Nanobody design against a Bacillus amidase C-terminal domain protein

The starting design was a nanobody (VHH) modelled against a patch of helix and loop on an N-acetylmuramoyl-L-alanine amidase C-terminal domain-containing protein from the Bacillus cereus group. Every structure and binding outcome here came from computation rather than experiment.

Target: VGGSQPTPPPNQKRNIVEVGGIGKENLAELVSALHSVKMTGNLNLKSDGYIYPVTEPTSDFQLKAFTEYLDRKGWVYTVK

Starting design: QVQLVESGGGLVQAGGSLRLSCAASGRTSSLNSMGWFRQAPGKERESVAAIILIGDVTHYADSVKGRFTISRDNSKNTVYLQMNSLKPEDTAVYYCAASSRLAFDIEEYYDYWGQGTQVTVSS

Here is the predicted structure of the unmutated complex.
């Protein structure tokens, strides 16, 4: 299956990173990671017991730092 | 739209304690963060403590760690600031703030603000 992750064009602004459901036990670490780069967003606790973050990088640095973090954790995400 | 009402301020001797409360009303289900800021005369307003309402993850300014505790009740509409071992430099107007986003110590991310409550710590 060749599901390719979209590669953004150079210099295109990124506003939203949607993270797939994560267990509540990972919440403090996620919040700490967001705080370390001054990044904001919303945490959405759904009825299945998982948290579905929608985060808002405001710079290429924040986007790169956060997606590298998500990659290291192996968490699923979409950059919009 | 959210309204915030602080209470619990007052005059206290150094070494004493106070508990501030902040009651939120209105569309509170959209909130992700609440926090406390303070402004002393002649100084810029500064973050004191913040709480992420999902999971109760907290953040504190270094100057208050170990002395102040932010918490909330089970209704999730009221947050508290327990201030122990108070010092004269804690004298300030304390503001409750809330945000629909993760805001931490970043003042510009807070959308709603209370009117402030005076805390005065005498030596």
């Amino acid at each position: 299956v060749g599901g390719s992750q979209p590669t953004p064009p150079p210099n295109q602004k990124r506003n939203i990173v949607e993270v797939g459901g994560i267990g509540k036990e990972n919440l403090a670490e996620l919040v700490s990671a967001l705080h370390s780069v001054k990044m904001t967003g919303n945490l959405n606790l759904k009825s299945d017991g998982y948290i579905y973050p929608v985060t808002e990088p405001t710079s290429d640095f924040q986007l790169k730092a956060f997606t590298e973090y998500l990659d290291r954790k192996g968490w699923v995400y979409t950059v919009k | 739209q959210v309204q915030l009402v602080e209470s619990g301020g007052g005059l206290v001797q150094a070494g004493g304690s106070l508990r501030l409360s902040c009651a939120a009303s209105g569309r509170t289900s959209s909130l992700n963060s609440m926090g406390w800021f303070r402004q002393a005369p002649g100084k810029e307003r500064e973050s004191v403590a913040a709480i992420i309402l999902i999971g109760d993850v907290t953040h504190y300014a270094d100057s208050v760690k170990g002395r102040f505790t932010i918490s909330r009740d089970n209704s999730k509409n009221t947050v508290y600031l327990q201030m122990n071992s108070l010092k004269p430099e804690d004298t300030a107007v304390y503001y409750c703030a809330a945000s629909s986003r993760l805001a931490f110590d970043i003042e510009e991310y807070y959308d709603y603000w209370g009117q402030g409550t005076q805390v005065t710590v005498s030596s």

Numbering is sequential along each chain, not an antibody scheme, and all mutations were in the binder. CDR2 residues V57 and H59, with CDR3 residues F104 and D105, covered the target's helical stretch from L27 to H35. CDR3 also followed the adjoining target loop, K38 to L43, where L102 made backbone hydrogen bonds to T40 and G41. N32 in CDR1 hydrogen-bonded to the backbone of target L43.

Variant 1. Bottom line on S100I with L102F: improved predicted binding. In CDR3, F102 kept the leucine's backbone bonds and added contacts with target V31, L34 and H35, apparently bridging loop and helix. I100 made a backbone hydrogen bond to target N42, which the serine had only grazed. Neither mutation could be credited alone, and both were carried forward in the current lead.

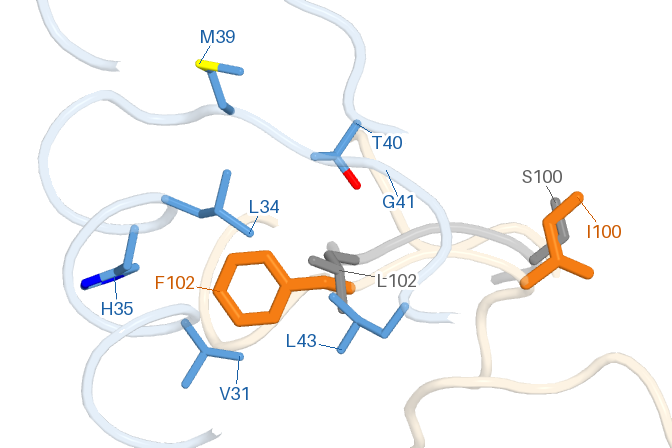
L102F and S100I with target V31, L34, H35, M39 to G41 and L43; in close-ups, old side chains are gray, new ones orange and target residues blue. Only one of the repeated predictions is pictured each time, with dashes for its possible hydrogen bonds; the text follows the consensus of the predictions, so the two can differ.

Variant 2. With H59V and R101G, predicted binding weakened sharply. H59 in CDR2 had rested against target H35, and R101 in CDR3 against T40 and G41. The variant could not be placed reliably. Smaller side chains may have left both spots uncovered, but their effects could not be separated.

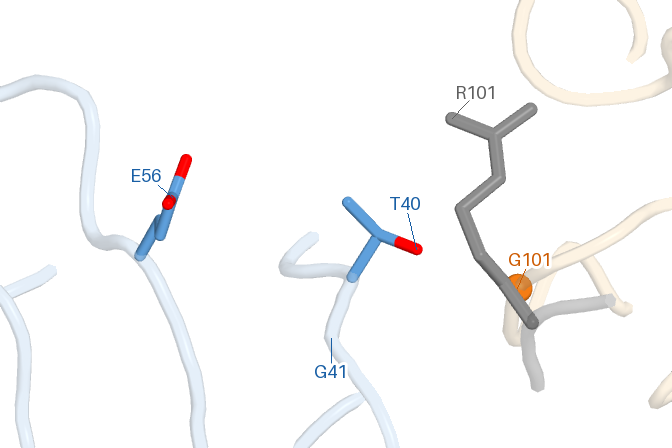
R101G with target T40, G41 and E56.

Variant 3. Assessed against the target, F102W was predicted to bind far less strongly than the current lead. Tryptophan kept the backbone bonds and added one to target M39, but lost V31 and H35 and lay more along the loop. Binder V57 also lost target V31. The larger ring probably fitted poorly beside the helix.

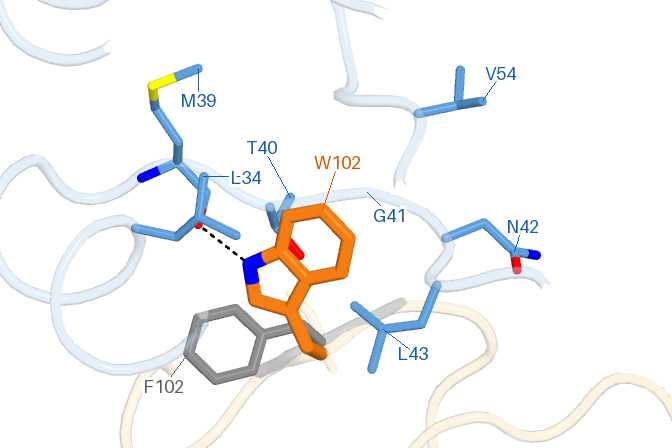
F102W with target L34, M39 to L43 and V54.

Variant 4. Bottom line on G55E with D105Q: much poorer predicted binding. G55 in CDR2 had just brushed target L27, while D105 in CDR3 had hydrogen-bonded to H35. No dependable complex emerged. An acid near a hydrophobic surface, a changed partner for the histidine, or both could have been responsible.

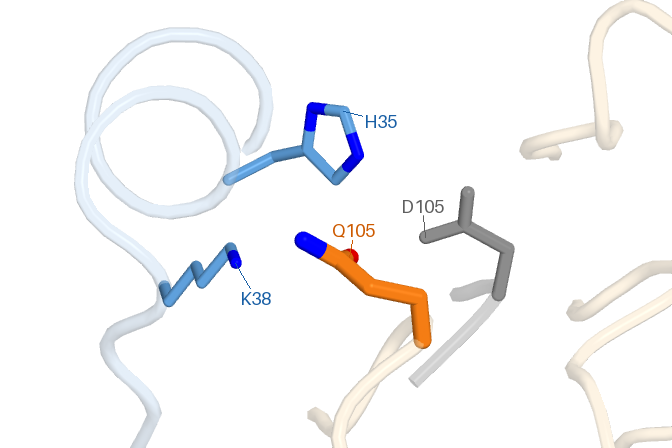
D105Q with target H35 and K38.

Variant 5. With Y109R, predicted binding fell steeply. This CDR3 tyrosine had lain against target T40 and hydrogen-bonded to the K38 backbone. The variant's placement was uncertain, but arginine removed a flat ring and plausibly brought a positive charge too near the lysine.

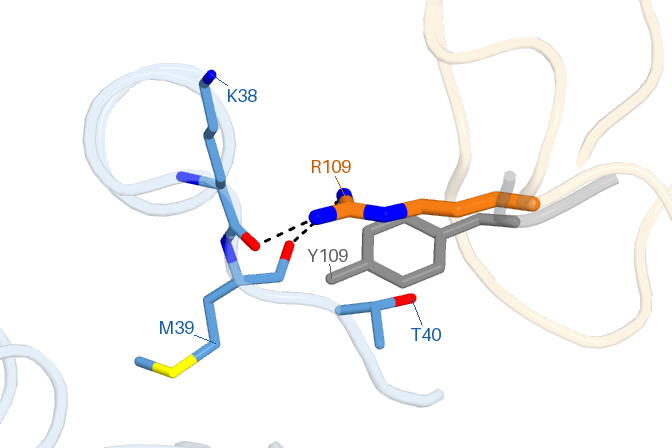
Y109R with target K38, M39 and T40.

Variant 6. The F102M variant was expected to bind the target much less strongly than the current lead. Methionine retained the backbone bonds and contacts with target L34 and L43, but missed V31 and H35. A flexible hydrophobic chain seemed unable to cover the helix as the phenyl ring had.

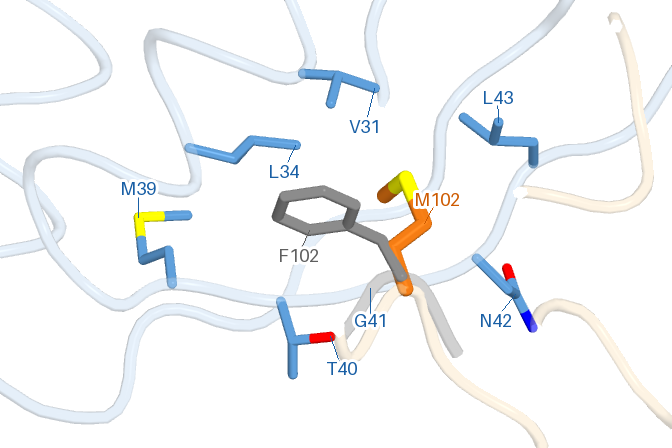
F102M with target V31, L34 and M39 to L43.

Variant 7. Bottom line on F102S: far poorer predicted binding. No trustworthy arrangement was found. Small, polar serine presumably could not fill the largely hydrophobic space among target V31, L34 and L43.

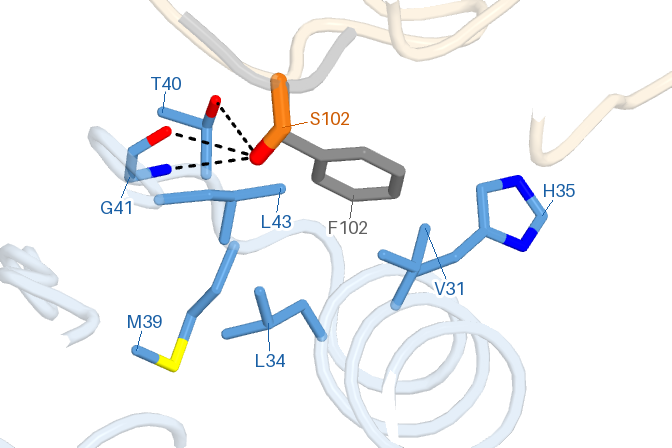
F102S with target V31, L34, H35, M39 to G41 and L43.

Variant 8. With G55Y and F102I, modelled binding weakened greatly. Y55 reached target K24, L27 and I51, but its binder neighbour I54 lost L27 and I51, and N32 lost its hydrogen bond. I102 held the target loop without reaching the helix. The tyrosine's new contacts thus came alongside losses in all three CDRs, and either mutation could have contributed.

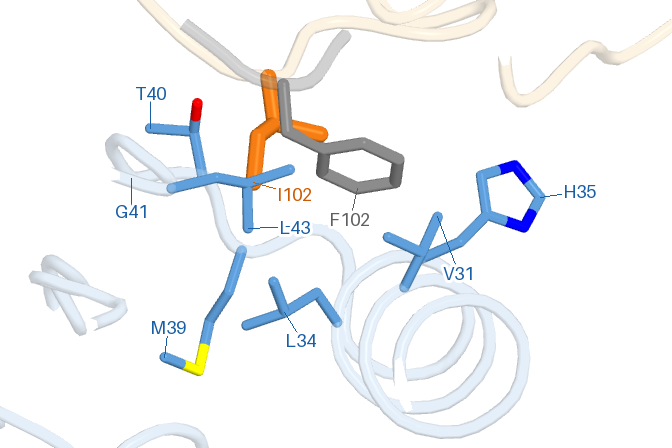
F102I with target V31, L34, H35, M39 to G41 and L43.

Variant 9. The variant carrying G55L and F104I was predicted to bind far more weakly than the current lead. It added bulk beside target L27 and removed the CDR3 ring that had covered V31 and H35. With no reliable model of the complex, the cause remained unresolved.

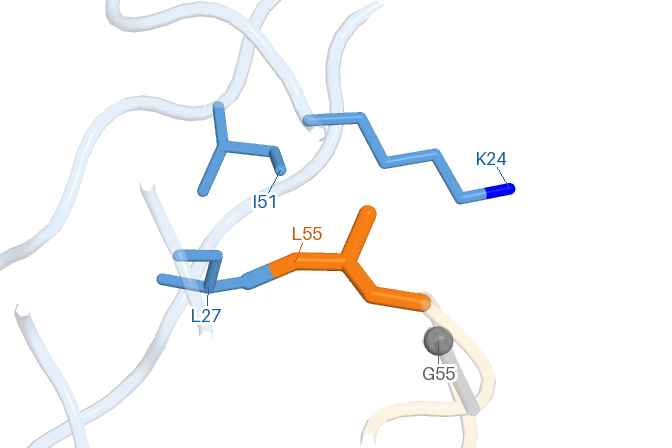
G55L with target K24, L27 and I51.

Variant 10. Bottom line on F104I with Y109M: much poorer computed binding. I104 still met target V31 and H35, and M109 still met T40, though the bond to K38 was gone. Elsewhere, a few contacts appeared, while binder N32 lost its hydrogen bond and I54 lost target L27 and L45. Removing two rings together may have shifted how the nanobody sat.

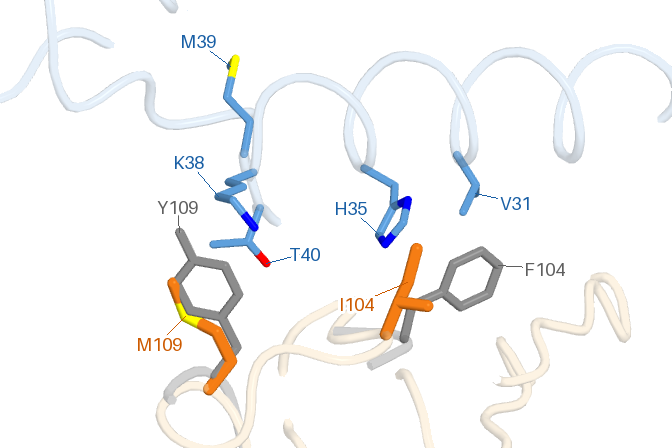
F104I and Y109M with target V31, H35 and K38 to T40.

Variant 11. With S33T, predicted binding improved. Neither residue at this CDR1 position touched the target consistently, so the contacts did not explain the gain. Threonine's extra methyl group may have steadied the binder's own loops. The mutation joined the current lead.

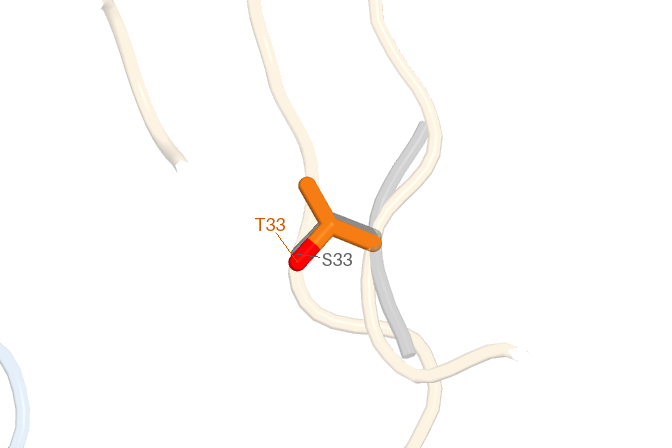
S33T, with no target residue close enough to be drawn.

Variant 12. The G55N variant was expected to bind far less strongly than the current lead. It could not be positioned with confidence, although the glycine had made only marginal contact with target L27. Together with the earlier replacements, this suggested that CDR2 needed glycine's small size or backbone freedom here.

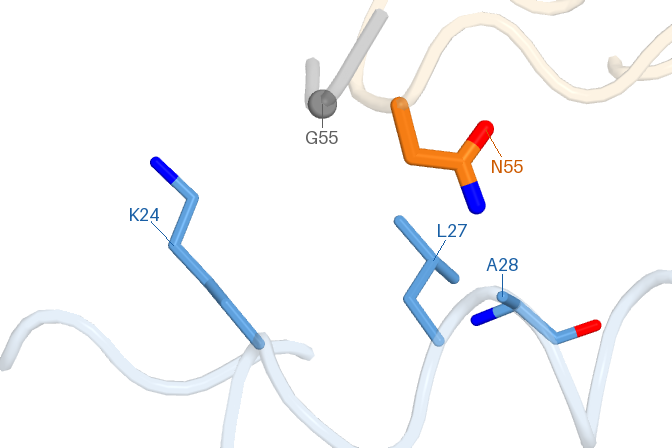
G55N with target K24, L27 and A28.

Variant 13. Bottom line on F102G with I106V: far poorer predicted binding. The pair removed the ring between target helix and loop and shortened the CDR3 side chain against target K38. No convincing complex resulted. The single mutations at 102 made the missing ring the likelier cause.

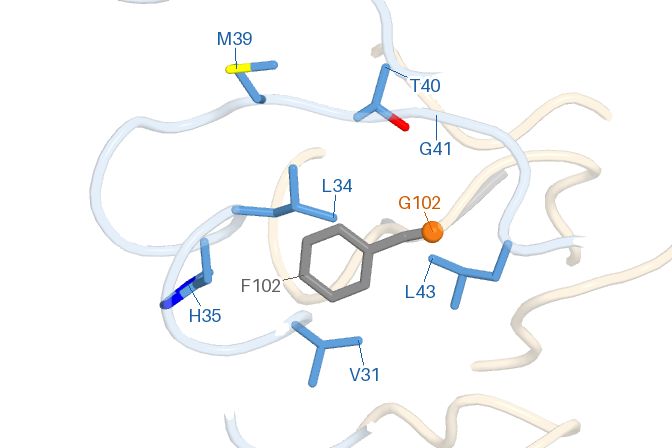
F102G laid onto the earlier design's pose, with target V31, L34, H35, M39 to G41 and L43.

Variant 14. With I100L, predicted binding held roughly steady. The backbone hydrogen bond to target N42 gave way to a glancing contact, suggesting that this bond mattered little. The current lead kept I100.

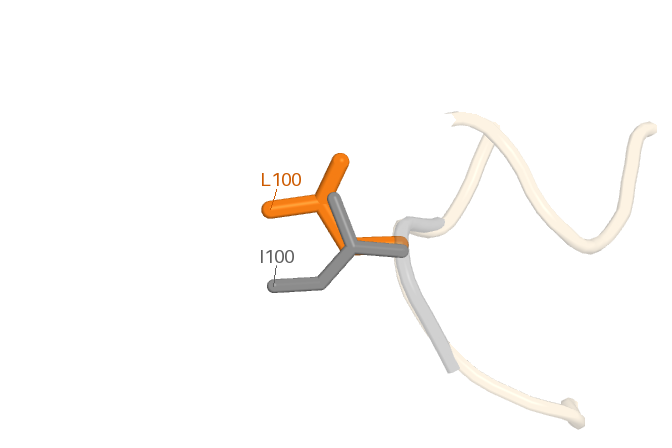
I100L, with no target residue close enough to be drawn.

Variant 15. The variant carrying I106E and Y109F was predicted to bind more strongly than the current lead. F109 gave up the hydrogen bond to target K38 but lay across K38, M39 and T40, so the hydroxyl was dispensable in this setting. E106 stayed against K38, where its negative charge may have complemented the lysine. Neither mutation was tested alone, and both were carried forward.

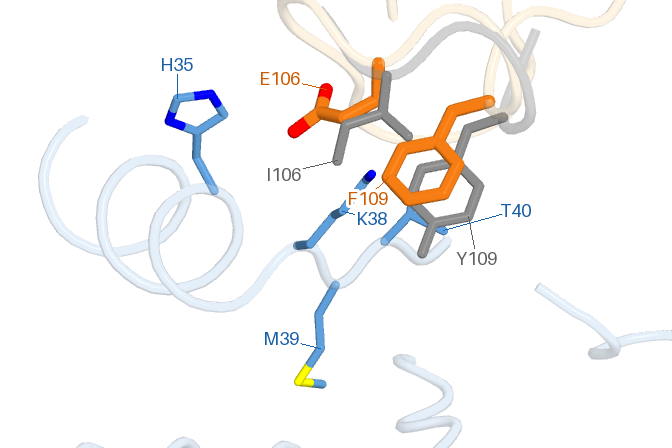
Y109F and I106E with target H35 and K38 to T40.

Variant 16. Bottom line on I100M with F104Y: predicted binding essentially unaffected. M100 kept the backbone bond to target N42, and Y104 covered V31 and H35 as phenylalanine had, consistent with the ring doing the work. Neither mutation was kept.

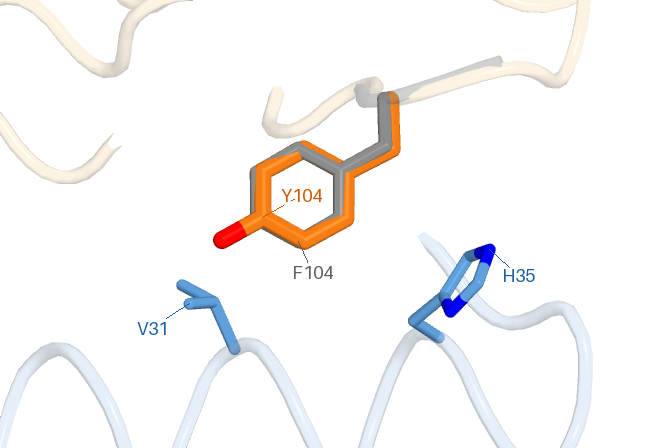
F104Y with target V31 and H35.

The best design overall was variant 15, carrying S33T, S100I, L102F, I106E and Y109F. It was predicted to bind far better than the start, with a confidently modelled interface that included a salt bridge from binder E108 to target K38.

Final design: QVQLVESGGGLVQAGGSLRLSCAASGRTSSLNTMGWFRQAPGKERESVAAIILIGDVTHYADSVKGRFTISRDNSKNTVYLQMNSLKPEDTAVYYCAASIRFAFDEEEFYDYWGQGTQVTVSS

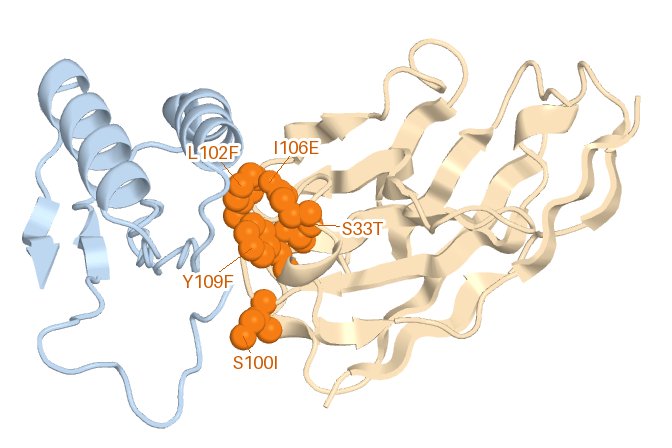
The whole final complex, with the target pale blue, the binder pale orange and side chains differing from the start as orange spheres.

For this target, the predictions favored phenylalanine at binder position 102, reaching target V31, L34, H35 and L43 while its backbone bonded to T40 and G41. Larger, smaller and more flexible replacements all fared much worse. They also favored a ring at 109 over the target loop and, less certainly, a ring at 104 over the helix and acidic residues near target K38. Binder I54 and V57 supplied hydrophobic cover around target L27, and T33 seemed to help indirectly. Position 100 tolerated isoleucine, leucine or methionine. The predictions argued against arginine at 109 and any tested replacement of G55. Binder H59, R101 and D105 looked safest left alone, though each was changed only as part of a pair.